Tuning a nanobody against Mediator subunit 10

The starting design is a 124-residue nanobody that sits with all three of its binding loops, CDR1, CDR2 and CDR3, against a largely helical face of Mediator complex subunit 10 from Eurotiales. Nothing here is measured in a lab: every structure and outcome is a computed prediction.

Target sequence: MASQGNADRLQQLDQKMTDLIDAFESLPQVQPPNPHPTAFFLLDFIRNSHKMLKNVDAEQYASGDSAAHETVKEVIGRNQFANLLLNDSSGKLSLMTGGDPSNPIDFGPDIKAKARSLTE

Starting nanobody: QVQLQESGGGLVQPGGSLRLSCAASGFTILPYGMSWVRQAPGEGREWVSGISALGTNTDYADSVKGRFTIARDNVKNTLYLLMDSLKSDDTAVYYCAKAYFYLISSDLSDFNSWGQGTQVTVSS

In silico complex, binder last:
């Protein structure tokens, strides 16, 4: 039974997502009056994934509840997608979000490292 | 609430065509691989086709390859299945299914949301 290990993993995932969101919110590209549409989209996407995680009952997750575990698995999948988008050099994300595909945002190594840590 | 609603099914003659739609509400389909799965009378569920989150990859069961086309419109939050050259063997309830991750999966256990299905009947 890995109930304490599960509780620790849930708390660690929550903290990692909090740290990433805090770093993203500090970017000049998400600040008014003219936030970059791609940066804002990713921040909003990650915030919504974090909201999903916040709704998971920690005791249910620790005890192996299947719905709780399916939700956490989905959050991890969304984090994998966010990490894919953060590293996209093809310009497809910029096209999707109303940005300039020939001038993609470089989110920098700190944000990229934090995003990668969410996929583990 | 997460919901998937299929439409576009009906009765059609062999060789005919249908266009199925699956409208999602309560969530965006954007980050998820999406699939069509069908169930013929008295049979288990059979994966038919899948499309990756960005739409860059598609895949089809051998039984429908070349006749069916999967597409998605992430702005309209809708998944489609264009079915051409329909055969009696295509008679089934067709379900829209959402994976928990962004890649295509033909493993039914990877789908965590399902529509209620739309009936397709191919009758000679």
């Amino acid at each position: 039974m890995a109930s304490q290990g599960n509780a620790d993993r849930l708390q660690q995932l929550d903290q990692k997502m909090t740290d990433l969101i805090d770093a993203f919110e500090s970017l000049p590209q998400v600040q008014p009056p003219n936030p970059h549409p791609t940066a804002f989209f990713l921040l909003d996407f990650i915030r919504n994934s974090h909201k999903m995680l916040k709704n998971v009952d920690a005791e249910q997750y620790a005890s192996g509840d299947s719905a709780a575990h399916e939700t956490v698995k989905e959050v991890i999948g969304r984090n994998q997608f966010a990490n894919l988008l953060l590293n996209d050099s093809s310009g497809k994300l910029s096209l999707m979000t109303g940005g300039d595909p020939s001038n993609p945002i470089d989110f920098g190594p700190d944000i990229k490292a934090k995003a990668r840590s969410l996929t583990e | 609430q997460v919901q998937l609603q299929e439409s576009g099914g009906g009765l059609v003659q062999p060789g005919g065509s249908l266009r199925l739609s699956c409208a999602a509400s309560g969530f965006t389909i954007l980050p998820y691989g999406m699939s069509w799965v069908r169930q013929a009378p008295g049979e288990g569920r059979e994966w038919v086709s899948g499309i990756s989150a960005l739409g860059t990859n598609t895949d089809y069961a051998d039984s429908v390859k070349g006749r069916f086309t999967i597409a998605r419109d992430n702005v309209k939050n809708t998944l489609y299945l264009l079915m051409d050259s329909l055969k009696s063997d295509d008679t089934a309830v067709y379900y829209c299914a959402k994976a928990y991750f962004y890649l295509i999966s033909s493993d039914l256990s990877d789908f965590n949301s399902w529509g209620q299905g739309t009936q397709v009947t191919v009758s000679s």

Residues are numbered sequentially along each chain, not by an antibody scheme. The binder's L30, P31, A53, L54 and Y102 gather around the target's F81, the centre of a hydrophobic patch. Beside it lies a charged stretch, where the target's E74 forms a salt bridge with the binder's K98 and hydrogen bonds with its Y32 and N112.

Round 1 makes the mutation Y32I in CDR1, and predicted affinity is far lower. The tyrosine lies against the target's E74 and R78 and hydrogen bonds to both. Isoleucine has neither a ring nor a hydroxyl, and the nanobody can no longer be placed with confidence.

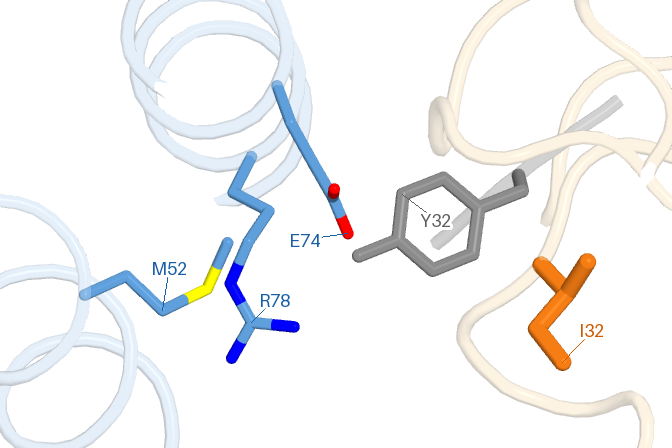
Y32I near the target's M52, E74 and R78, with the old side chain gray, the new one orange and target residues blue. Each close-up shows one of several predicted models, with close polar atoms joined by dashes; the text follows the consensus of the predictions, so the two can differ.

Round 2 tries Y32L, for another large predicted loss. Again no reliable binding position emerges. Leucine branches differently from isoleucine but is just as nonpolar, probably a poor match for the charged target residues that tyrosine touches.

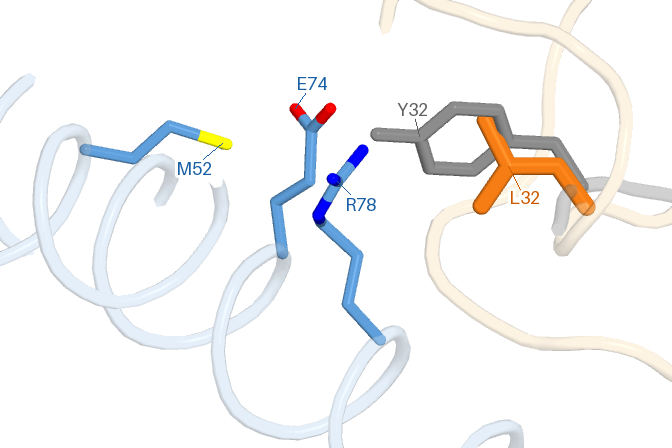
Y32L beside the target's M52, E74 and R78.

With Y100D in CDR3, round 3 gives much lower predicted affinity. Y100 rests on the target's K73 and E74, whereas the variant's placement is uncertain. Aspartate removes a broad ring and may also be repelled by the nearby glutamate.

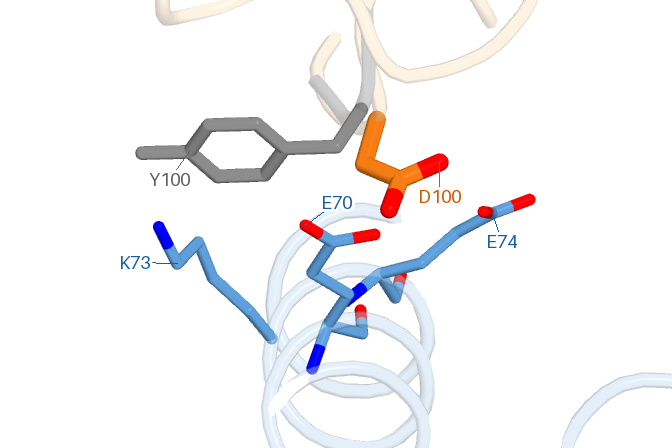
Y100D laid onto the earlier design's pose, with the target's E70, K73 and E74.

Round 4, L103R in CDR3, brings a predicted gain and becomes the best design so far. Neither leucine nor arginine holds a steady target contact here, although the binder's Y100 now also reaches the target's E70. The benefit may be indirect, through how the loop settles.

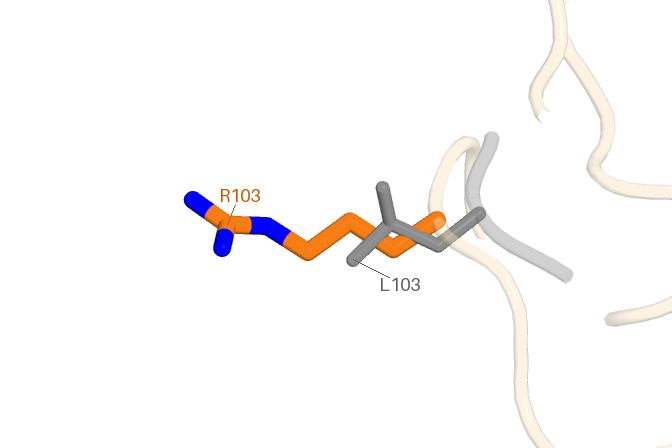
L103R, with no target residue close enough to draw.

Round 5 adds Y100F, and predicted affinity is higher again, so the mutation stays. Phenylalanine covers the same target residues, E70, K73 and E74, while a salt bridge appears between the binder's D110 and the target's K73. The hydroxyl seems dispensable: a ring alone can lie along the carbon stems of charged side chains.

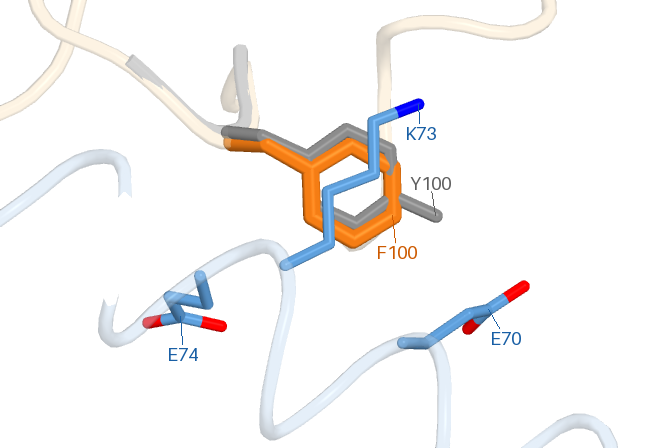
Y100F against the target's E70, K73 and E74.

In round 6, T56S in CDR2 leaves predicted affinity about the same and is not carried forward. Threonine touches the target's K92, and serine, a methyl group smaller, lets go. That contact apparently contributes little.

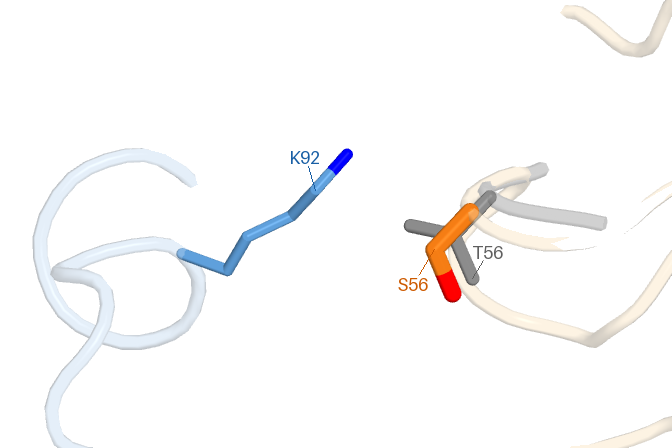
T56S next to the target's K92.

Round 7 combines S52D+L54Q in CDR2, and the predicted gain makes this the best design so far. Position 52 has no lasting target contact before or after. L54, by now against the target's F81, L85 and K92, gives way to a glutamine lying on its L84, L93 and M96. The new seating may help, but the credit cannot be divided between the mutations. The binder's L30 also loses touch with the target's F41.

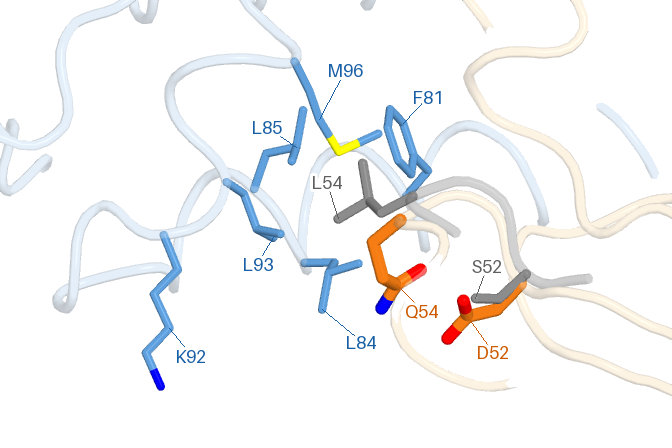
S52D+L54Q with the target's F81, L84, L85, K92, L93 and M96.

Round 8 pairs L30I+Y102F, in CDR1 and CDR3, and the predicted loss is large. Isoleucine keeps leucine's contact with the target's F81 but drops M96. Phenylalanine meets the target's Q80, F81 and L84 just as tyrosine does. Such modest changes in contact do not explain the size of the loss, and either mutation could be responsible.

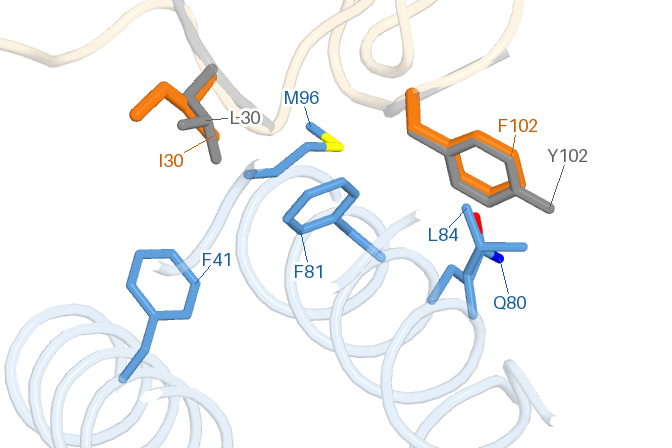
L30I+Y102F among the target's F41, Q80, F81, L84 and M96.

Predicted affinity is lower with Q54M in round 9. Methionine keeps the target's M96 but trades L84 and L93 for F81, L85 and K92, much like the earlier leucine. The binder's L30 shifts from the target's F81 to F41, and its T56 gains a hydrogen bond to target K92. Binder R103 loses one to target Q80, present in the best design so far. A greasier side chain may seat CDR2 less favorably.

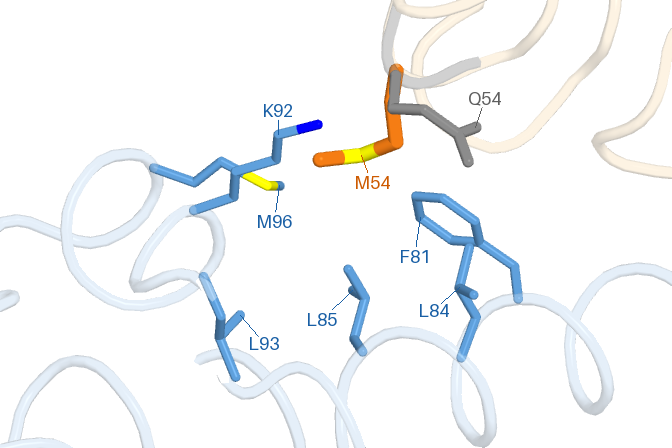
Q54M with the target's F81, L84, L85, K92, L93 and M96.

Round 10 tests F100D+R103L, and predicted affinity falls sharply. In place of a ring on the target's E70, K73 and E74 and a hydrogen bond to its Q80, there is no dependable pose at all. Aspartate is a likely contributor given round 3, though undoing the arginine may add to the cost.

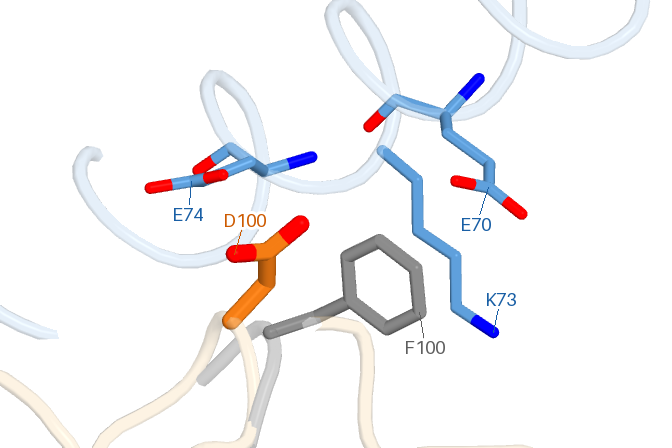
F100D laid onto the earlier design's pose, near the target's E70, K73 and E74.

Y32S, in round 11, produces a large predicted loss. Serine makes none of tyrosine's contacts with the target's E74 and R78, and the binder's R103 releases the target's Q80. A hydroxyl alone seems insufficient without the ring that carries it out to its partners.

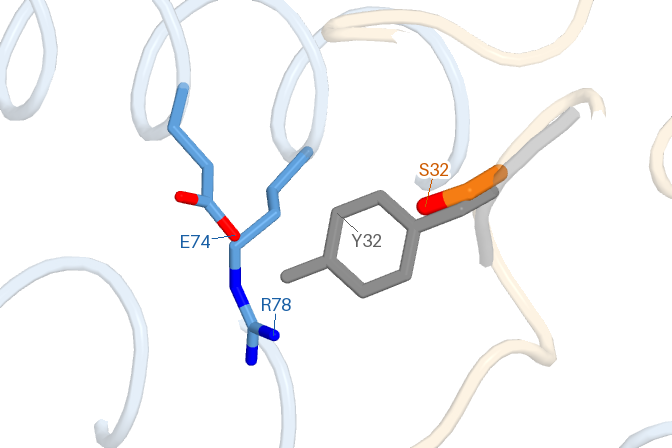
Y32S facing the target's E74 and R78.

Round 12 makes L30M, with no real change in predicted affinity. Methionine keeps leucine's contacts with the target's F81 and M96 and adds F41. The hydrophobic patch appears to accept a longer, flexible side chain without rewarding it, so leucine stays.

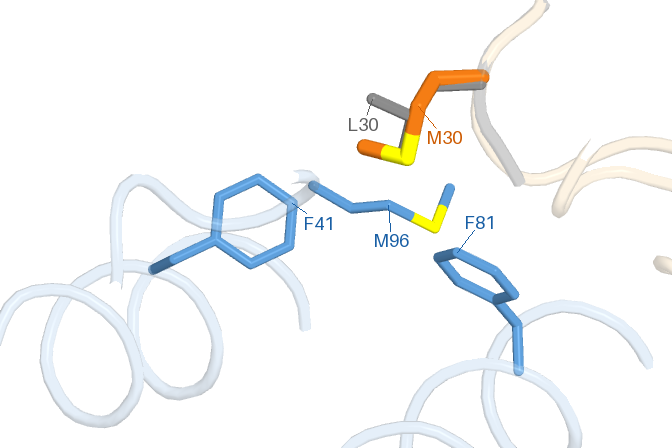
L30M beside the target's F41, F81 and M96.

Round 13 puts A53W into CDR2, and predicted affinity is lower. Alanine touches only the target's F81, while tryptophan spreads onto L84, L85 and M96 as well, and the binder's Q54 picks up the target's K92. The added contacts do not account for the loss, though the bulky ring may be awkward to accommodate.

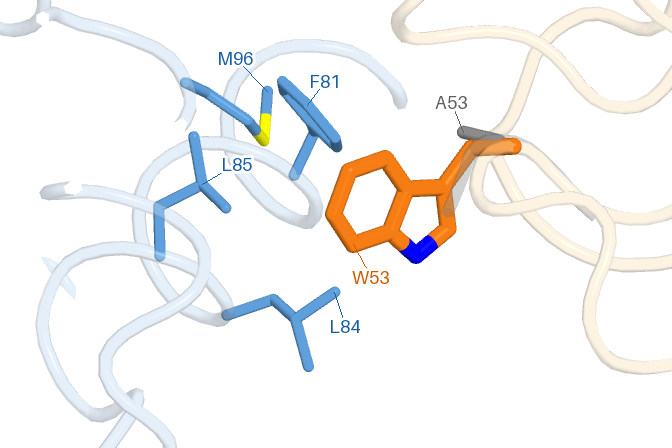
A53W against the target's F81, L84, L85 and M96.

In round 14, F101L in CDR3 leads to a steep predicted loss. Phenylalanine only grazes the target's G77 and Q80, and leucine brushes those and K73, while the binder's L30 regains the target's F41. These contacts leave the result unexplained. Perhaps the ring supports the shape of the loop.

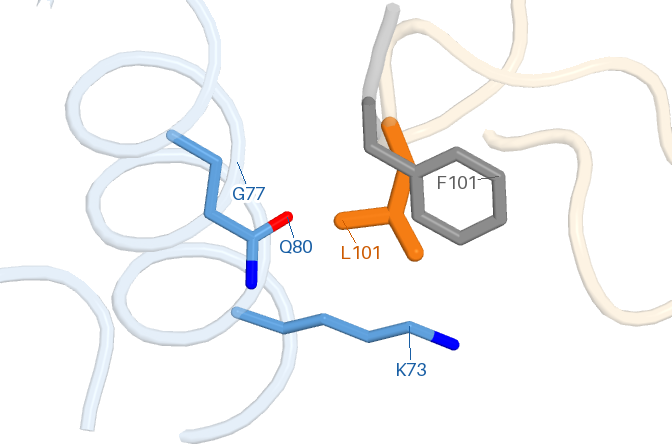
F101L near the target's K73, G77 and Q80.

Round 15 tries Y32R+Y102F, and predicted affinity is far lower. The tyrosines normally engage the target's E74 and R78 and its Q80, F81 and L84, respectively, but the variant finds no convincing position. Arginine could pair with the target's glutamate yet be repelled by its R78. Y102F also features in round 8, so it remains a suspect too.

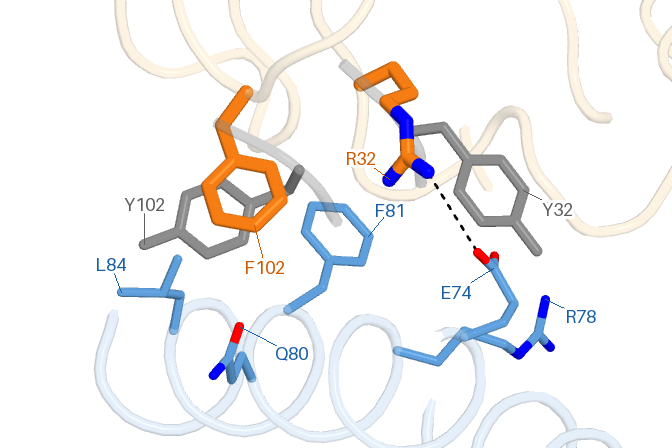
Y32R+Y102F with the target's E74, R78, Q80, F81 and L84.

R103K+N112P, both in CDR3, leaves predicted affinity roughly level in round 16 and is not kept. Hydrogen bonds to the target's Q80 and E74 disappear, with lysine making no steady contact and proline just skimming the target's E70. Meanwhile the binder's F101 settles onto the target's K73 and G77, which may compensate.

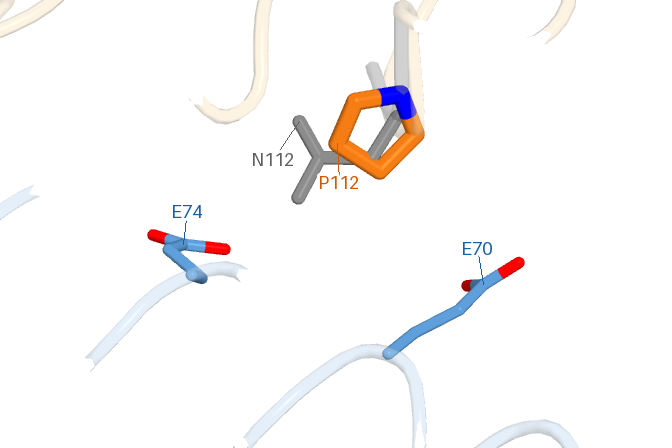
N112P near the target's E70 and E74.

Round 17 brings Y32F+F100M and a large predicted loss. The complex is too uncertain to read contacts from. Position 32 loses the hydroxyl suited to the target's E74 and R78, and position 100 loses the ring that covers its E70, K73 and E74. Either could matter, and this round cannot separate them.

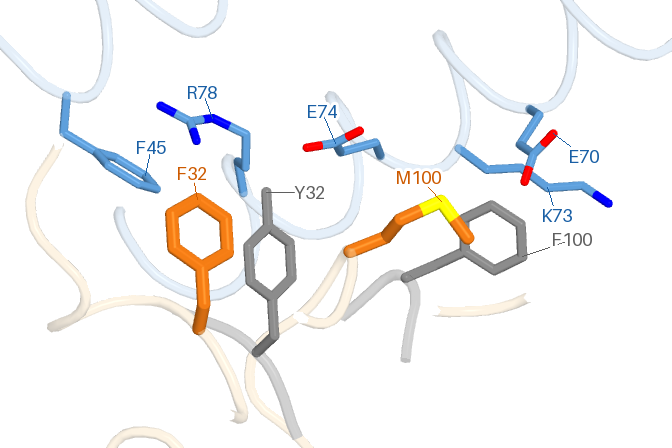
Y32F+F100M with the target's F45, E70, K73, E74 and R78.

With D110W in CDR3, round 18 sends predicted affinity much lower. Aspartate's salt bridge to the target's K73 is gone, tryptophan finds no stable contact, and the binder's R103 loses its hydrogen bond to the target's Q80. The charge pair looks valuable, although added bulk could also disturb the loop.

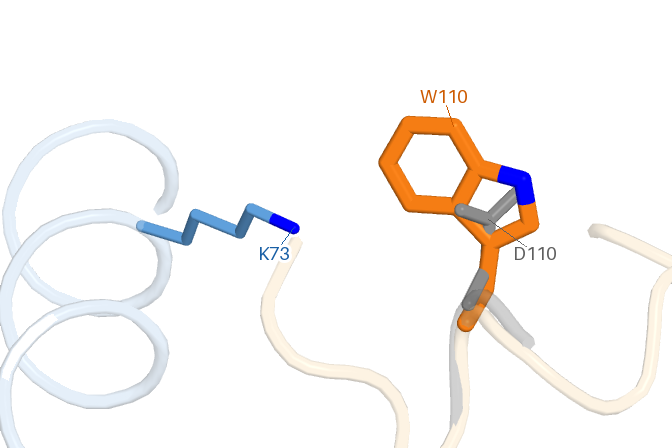
D110W beside the target's K73.

The best design overall is the one from round 7, carrying S52D+L54Q+Y100F+L103R. Its predicted affinity is far higher than that of the starting design, and its interface is modelled with confidence.

Final nanobody: QVQLQESGGGLVQPGGSLRLSCAASGFTILPYGMSWVRQAPGEGREWVSGIDAQGTNTDYADSVKGRFTIARDNVKNTLYLLMDSLKSDDTAVYYCAKAFFYRISSDLSDFNSWGQGTQVTVSS

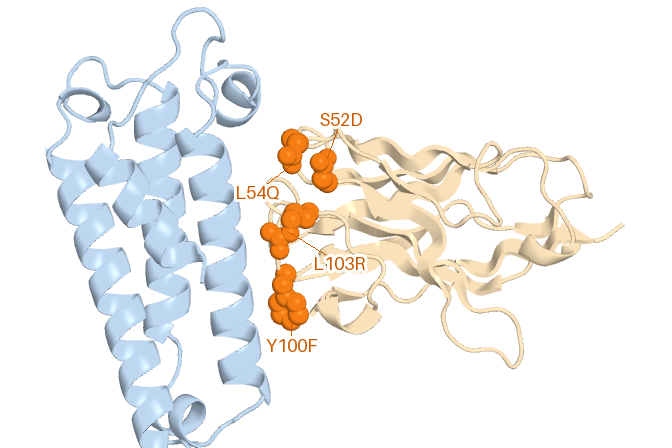
The whole final complex, with the target pale blue, the binder pale orange and the side chains that differ from the start as orange spheres.

The predictions favor a binder that serves both parts of this helical face. On the charged stretch, they favor tyrosine at binder position 32, reaching the target's E74 and R78, and an aromatic ring at 100, preferably phenylalanine. Complementary charges complete the fit, with binder D110 on target K73 and binder K98, never varied, on target E74. In the same loop, phenylalanine is preferred to leucine at 101, and arginine to leucine at 103.

Around the target's F81, the predictions favor leucine or methionine at binder position 30, a small residue at 53, and glutamine at 54 alongside D52. The binder's P31 and Y102 also line this patch, and both variants that replace Y102 fare poorly, though each carries another mutation. The changes to avoid are aliphatic or short side chains at 32, aspartate at 100, methionine at 54, and tryptophan at 53 or 110. Extra hydrophobic contact alone does not raise predicted affinity on this surface.